Designing a nanobody against Labrus apolipoprotein D

The target is apolipoprotein D from Labrus, or possibly one domain of it: MKAMQVISLTLLCVMAASAQMLRFGKCPKPPVQANFDSSRYVGKWYEIMKLPTQFQKGECGTATYSPKSPGVIGVLNRELLKDGSINFIVGSAKVKHPSEPAKLEVSFTDIPSPPGPYWVLSSDYETHSLVYGCSDFGLFRLEFAWILSREPTMSEETLQSMQSILSAAGVNPEKMVATNQDETYCAPMNQ

The starting nanobody, numbered sequentially and not by an antibody scheme, is: QVQLQESGGGLVQAGGSLRLSCAASGSFTRFALMGWYRQAPGKQRELVAHSIGDDFTTYADSVKGRFTISRDNAKNTVYLQMNSLKPEDTAVYYCNAGTRDRRGKLLLYWGQGTQVTVSS

All structures here are computer models, and every effect on binding is a prediction drawn from them, not a measurement.

Round 1 makes the CDR3 substitutions Arg100→Asn/Gly104→Ser, and the modelled interface deteriorates sharply. In the starting binder, Arg100 hydrogen-bonds to the backbone of target Phe88 and forms a salt bridge with target Asp110, while Gly104 has no stable contact. The variant cannot be placed reliably. Asparagine lacks arginine's reach and charge, though losing a flexible glycine could also disturb the loop.

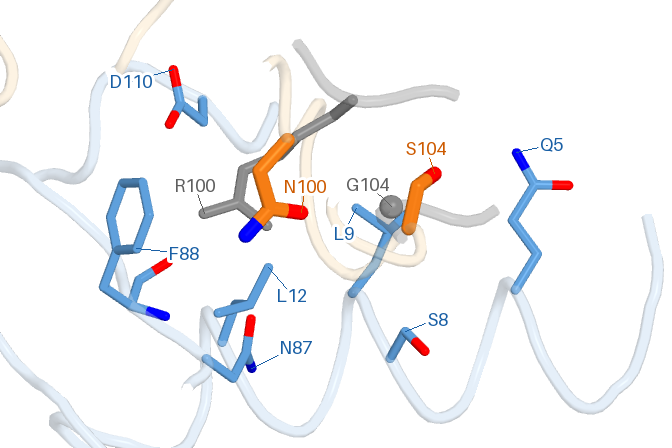
Arg100→Asn/Gly104→Ser laid onto the earlier pose near target Asn87, Phe88 and Asp110, with old side chains gray, new ones orange and target residues blue. These views use one predicted model apiece and draw its polar contacts as dashes; the text goes by what most predictions agree on, which may be fewer bonds.

Round 2 tries Leu33→Ile/Phe56→Tyr, in CDR1 and CDR2. The modelled interface deteriorates greatly, leaving no trustworthy pose. Binder Leu33 normally rests on target Phe88, and binder Phe56 lies across target Thr64, Ser66, Gly74, Val75 and Leu76, all in strands. Either altered branching or an added hydroxyl could spoil this packing.

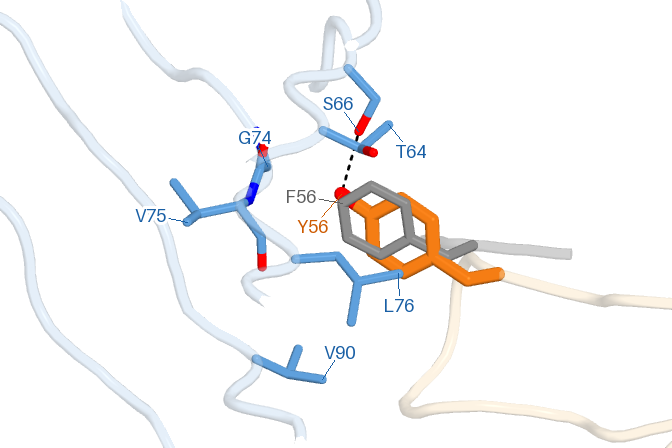
Phe56→Tyr beside target Thr64, Ser66, Gly74, Val75 and Leu76.

With Asp55→Trp/Arg103→Asn in round 3, the modelled interface deteriorates. Asp55, in CDR2, pairs with target Lys68, whereas Arg103, in CDR3, has no lasting partner. The new pose is uncertain, but replacing half of a salt bridge with a bulky, neutral ring is the likelier cause.

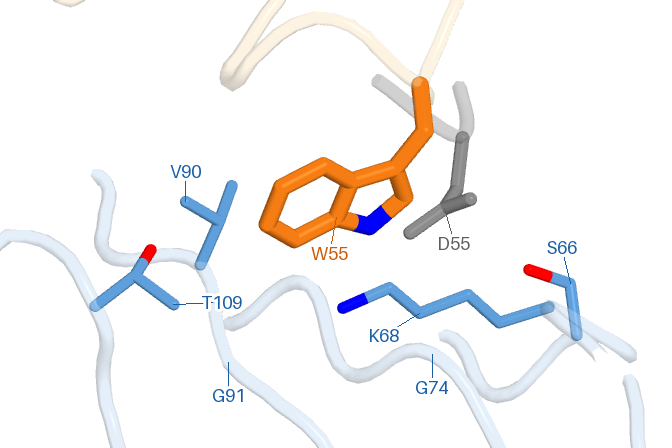
Asp55→Trp near target Ser66 and Lys68.

Round 4 introduces Phe56→Trp/Leu106→Gln, and the modelled interface holds about level. Trp56 covers the same target patch as phenylalanine and adds Tyr65. In CDR3, Leu106 had leaned on target Phe88; glutamine instead hydrogen-bonds to the backbone of target Ile86 and Phe88 and lies against Asn87. The binder shifts, bringing its His50 onto target Phe88 but breaking Arg100's salt bridge. Gains and losses seem to cancel, and the starting design remains the running best.

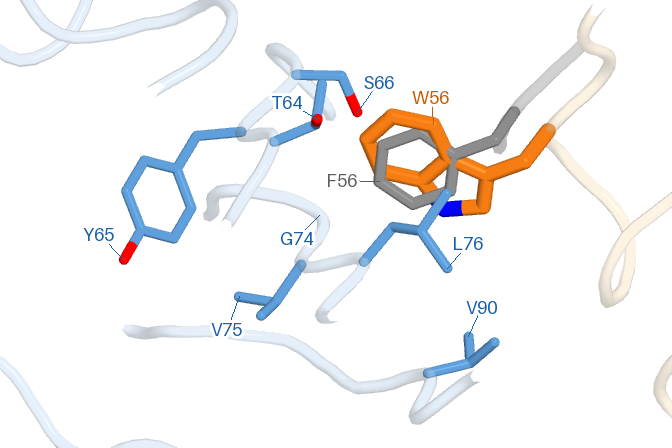
Phe56→Trp with target Thr64, Tyr65, Ser66 and Leu76.

Round 5 tests Phe56→Leu/Gly104→His. The modelled interface deteriorates severely, and no dependable pose emerges. Leucine is hydrophobic but lacks the flat face that the binder's Phe56 spreads over the target's strands. The binder also loses Gly104 again, so the cause is ambiguous.

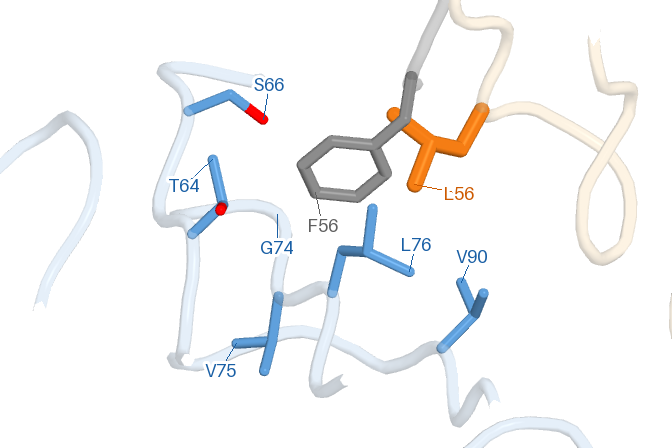
Phe56→Leu near target Thr64, Ser66, Val75 and Leu76.

In round 6, Phe56→Trp/Leu106→Trp makes the modelled interface deteriorate steeply, with no settled pose. This binder differs from that of round 4 only at position 106. Alongside Trp56, then, tryptophan does much worse there than glutamine, perhaps because it crowds target Phe88 and cannot make the same backbone hydrogen bonds.

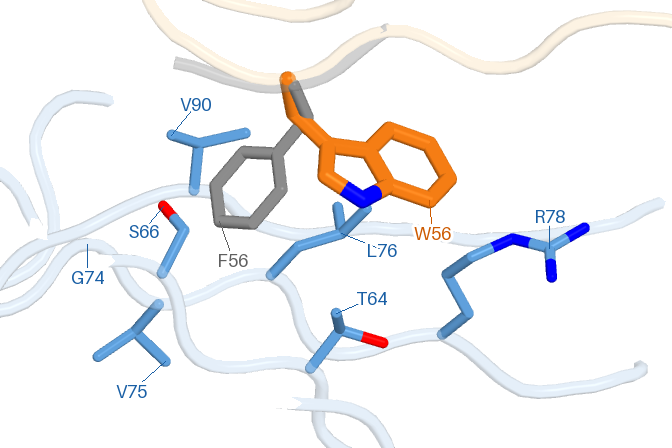
Phe56→Trp laid onto the earlier pose near target Thr64, Ser66 and Leu76.

Round 7 makes Arg30→Lys/Arg102→Lys, leaving the modelled interface essentially unchanged. In CDR1, Lys30 does not keep arginine's salt bridge with target Asp110, and CDR3 position 102 has no stable contact either way. That bridge appears dispensable, and neither substitution is kept.

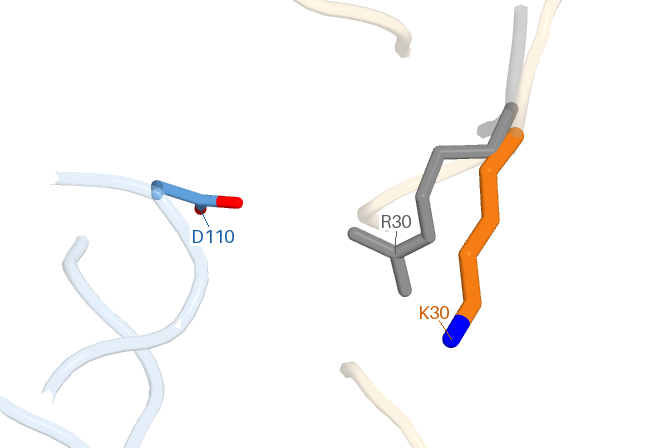
Arg30→Lys near target Asp110.

Round 8 combines Ala32→Lys/Arg102→Lys, and the modelled interface deteriorates. Because Lys102 was tolerated in round 7, suspicion falls on CDR1 position 32, where the small alanine sits against target Phe88. A long, charged side chain may not fit there, though the variant's placement is too uncertain to show this.

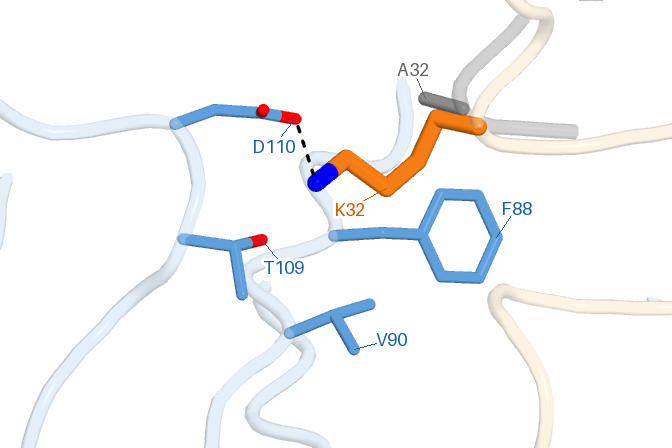
Ala32→Lys near target Phe88, Val90 and Asp110.

Under Arg100→Val/Arg103→Glu in round 9, the modelled interface deteriorates heavily and the pose is unresolved. Valine's side chain can supply neither of Arg100's polar links to target Phe88 and Asp110. Reversing the charge at binder position 103 may also contribute.

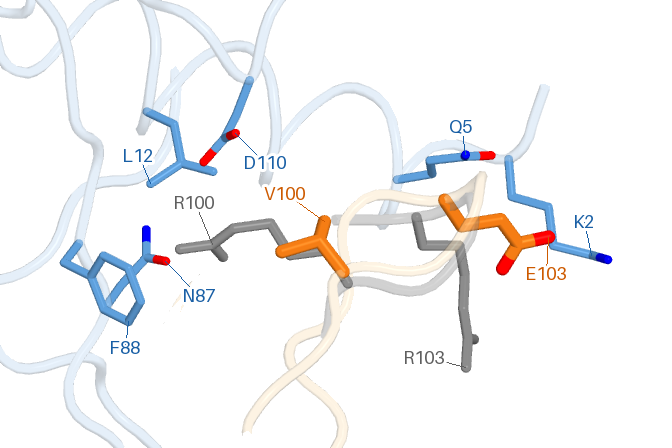
Arg100→Val/Arg103→Glu laid onto the earlier pose, with target Lys2, Gln5, Phe88 and Asp110.

Round 10 brings Leu33→Val/Arg100→Leu. The modelled interface deteriorates by a wide margin, without a credible pose. Both original binder residues engage target Phe88, so a shorter side chain at 33 and a nonpolar one at 100 could each loosen that hold.

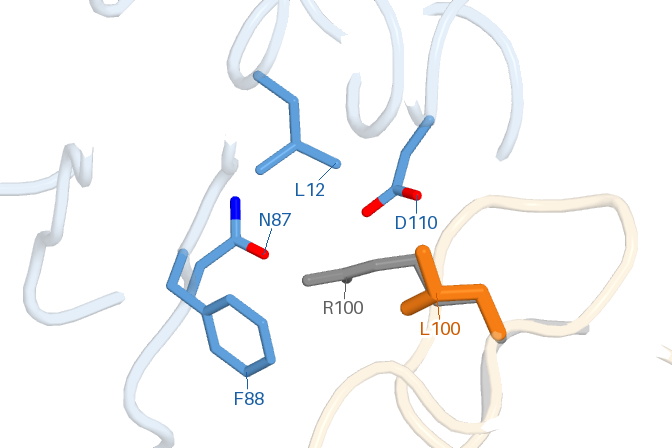
Arg100→Leu laid onto the earlier pose near target Asn87, Phe88 and Asp110.

After Arg102→Lys/Arg103→Lys in round 11, the modelled interface stays much the same. Neither CDR3 position holds the target steadily, before or after, and the positive charges are preserved. The running best is still the starting design.

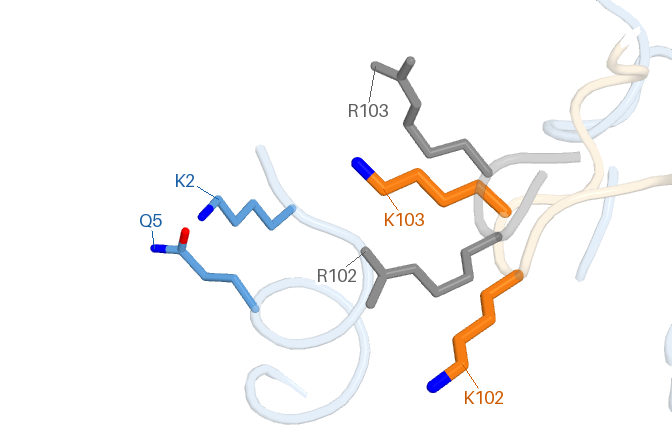
Arg102→Lys/Arg103→Lys with target Lys2 and Gln5.

Round 12 makes Arg100→Leu/Arg103→Leu, and the modelled interface deteriorates drastically, with no reliable placement. Binder Arg103 has no firm contact to lose, whereas leucine cannot reproduce Arg100's bonds to target Phe88 and Asp110. Large losses with different accompanying substitutions increasingly implicate Arg100.

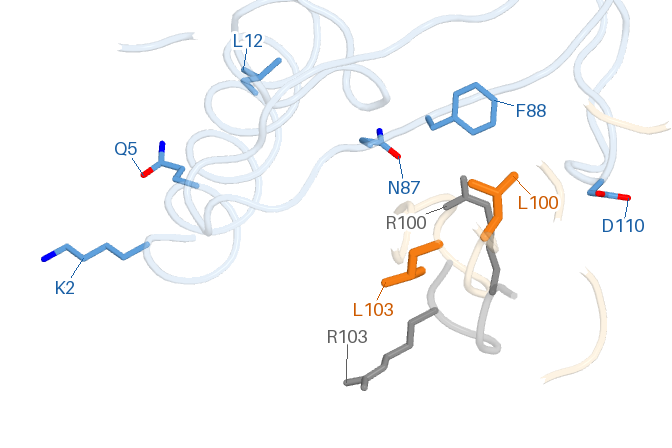
Arg100→Leu/Arg103→Leu laid onto the earlier pose, with target Lys2, Gln5, Phe88 and Asp110.

Round 13 tries Ile52→Tyr/Arg102→Ser, and the modelled interface improves. In CDR2, tyrosine retains isoleucine's packing against target Leu76 and Phe88 and adds a hydrogen bond to target Arg78. Binder Phe56 also reaches target Tyr65, while position 102 remains unengaged. A ring with a polar tip plausibly suits this mixed surface, although its effect is not isolated. Both substitutions enter the running best.

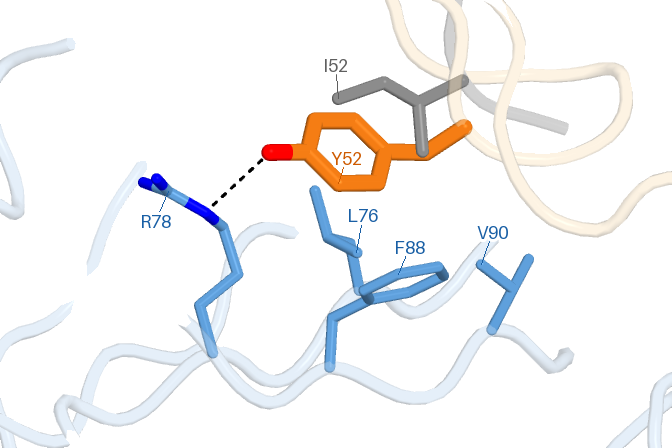
Ile52→Tyr among target Leu76, Arg78, Phe88 and Val90.

Round 14 adds Arg103→Ser/Leu108→Asp, and the modelled interface improves greatly. Neither CDR3 position has a stable target contact before or after, so direct interactions do not explain the gain. The binder does shift: its Leu33 and His50 meet target Leu76, and its framework Tyr37 meets target Asn190. Meanwhile, binder Ala32, Leu47 and Tyr52 leave target Phe88, Gln191 and Leu76, respectively. A changed loop shape or reduced positive charge might favor this seating. Both substitutions are carried forward.

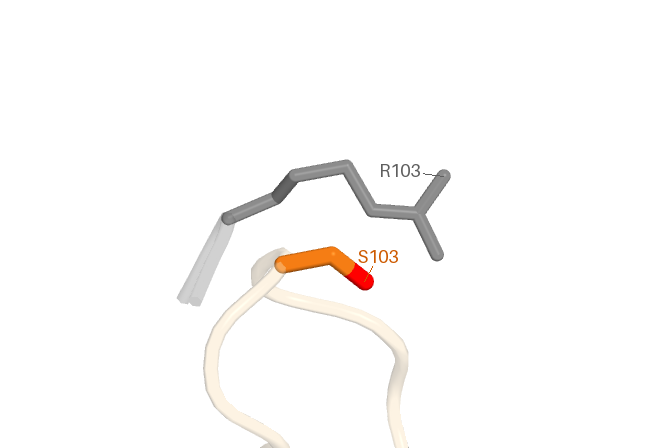
Arg103→Ser with the old binder laid onto the new pose, and no target residue close enough to draw.

With Phe31→Leu/Gly98→Glu in round 15, the modelled interface improves. In CDR3, Gly98 only grazed target Phe88; glutamate forms a salt bridge with target Arg78 and lies along Ile86 and Phe88, while binder Leu106 leaves Phe88. In CDR1, Phe31 merely brushed target Asp110, and leucine has no lasting contact. The new charge pair is the likelier source of the gain, and the running best takes both substitutions.

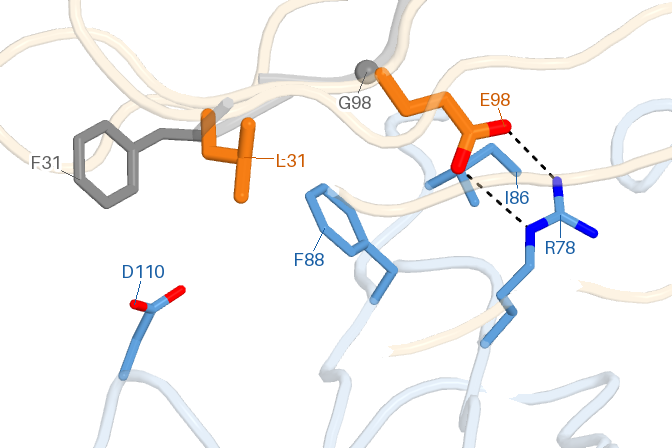
Phe31→Leu/Gly98→Glu with target Arg78, Ile86, Phe88 and Asp110.

Round 16 tests Tyr52→Ser/Leu106→Lys. The modelled interface deteriorates sharply and the pose becomes uncertain. By now binder Tyr52 rests on target Phe88 and Val90 and hydrogen-bonds to Asp110, while binder Leu106 lies against target Ser85 and Asn87. Serine keeps a hydroxyl but loses the ring and its reach, and lysine brings charge to an uncharged patch. Either could be responsible.

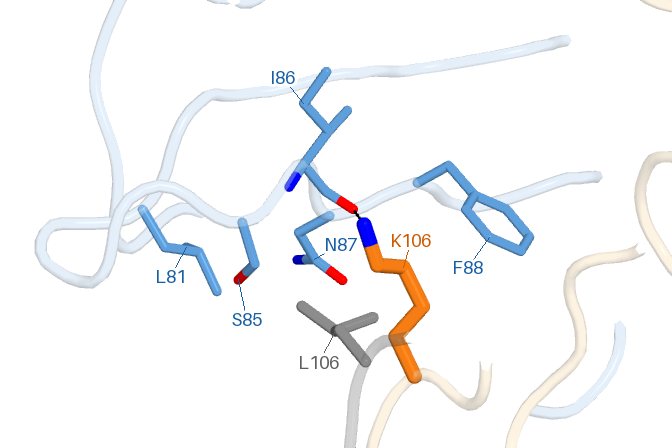
Leu106→Lys near target Ser85, Ile86 and Asn87.

In round 17, Asp55→Asn/Glu98→Tyr causes the modelled interface to deteriorate strongly. Asn55 still touches target Lys68 and hydrogen-bonds to target Ser66 and the Pro67 backbone, but the salt bridge is gone. Tyr98 keeps target Phe88 while giving up Arg78 and Ile86. The binder shifts: its Ala32 and Leu106 return to target Phe88 and its Tyr52 to Leu76, but the contacts gained in round 14 disappear. These neutral replacements apparently cannot make up for the lost charge pairs.

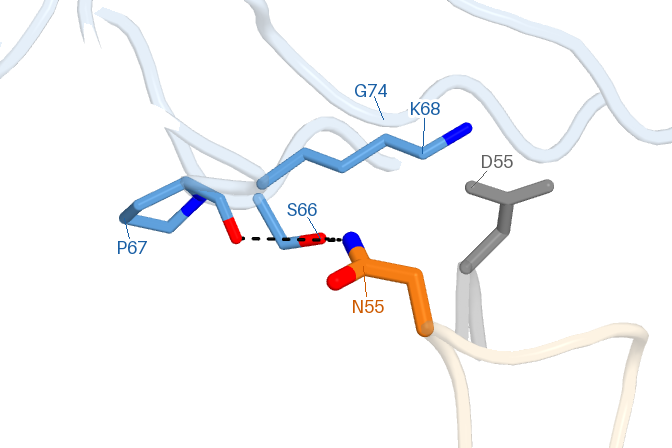
Asp55→Asn near target Ser66, Pro67 and Lys68, with the old binder laid onto the new pose.

Round 18 makes Glu98→Asp/Arg100→Leu, and the modelled interface deteriorates greatly, leaving no dependable pose. Aspartate keeps the charge but may be too short to reach target Arg78. Leucine cannot make Arg100's hydrogen bonds, now to target Asn87 and the Phe88 backbone. Since Leu100 accompanied earlier large losses, aspartate cannot be judged separately.

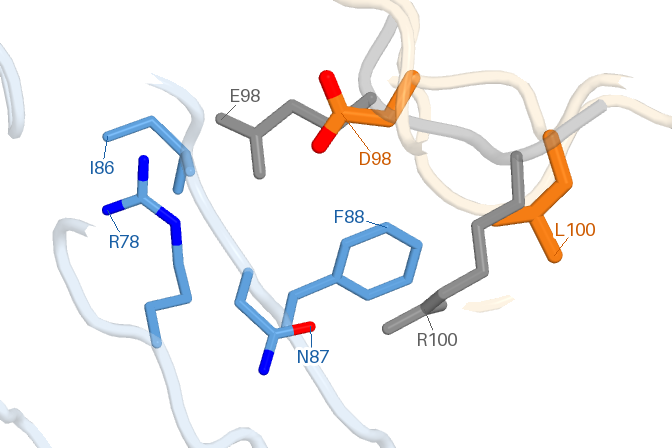
Glu98→Asp/Arg100→Leu laid onto the earlier pose near target Arg78, Ile86, Asn87 and Phe88.

The best design overall comes from round 15 and carries Phe31→Leu/Ile52→Tyr/Gly98→Glu/Arg102→Ser/Arg103→Ser/Leu108→Asp. Its interface is modelled with confidence and greatly improves on the start. Its sequence is: QVQLQESGGGLVQAGGSLRLSCAASGSFTRLALMGWYRQAPGKQRELVAHSYGDDFTTYADSVKGRFTISRDNAKNTVYLQMNSLKPEDTAVYYCNAETRDSSGKLLDYWGQGTQVTVSS

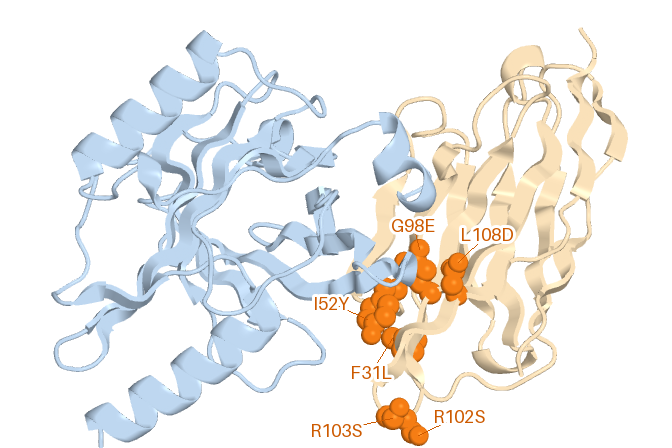
The whole final complex, with the target pale blue, the binder pale orange and side chains that differ from the start as orange spheres.

For this target, the predictions favor a binder that covers the strands around Leu76, Phe88 and Val90 with hydrophobic and aromatic side chains. On the binder, that means leucine at 33, tyrosine at 52 and a flat ring at 56, where phenylalanine serves and tryptophan is tolerated alongside Gln106. Binder His50 and Leu106 extend this packing, and framework Tyr37 and Trp110 meet target Asn190.

Around that core, the predictions favor binder Asp55 opposite target Lys68, Glu98 opposite target Arg78, and Arg100 hydrogen-bonding to target Asn87 and the Phe88 backbone. Away from direct contact, they favor Ser102, Ser103 and Asp108 in CDR3, for reasons that remain unclear.

The predictions argue against replacing binder Arg100, neutralizing its acidic residues at 55 and 98, shrinking Tyr52, or placing lysine at 32 or tryptophan at 106. Variants altering Leu33 or Gly104 also fare poorly. Because every substitution was tested in a pair, these are tendencies, and few can be assigned firmly to a single residue.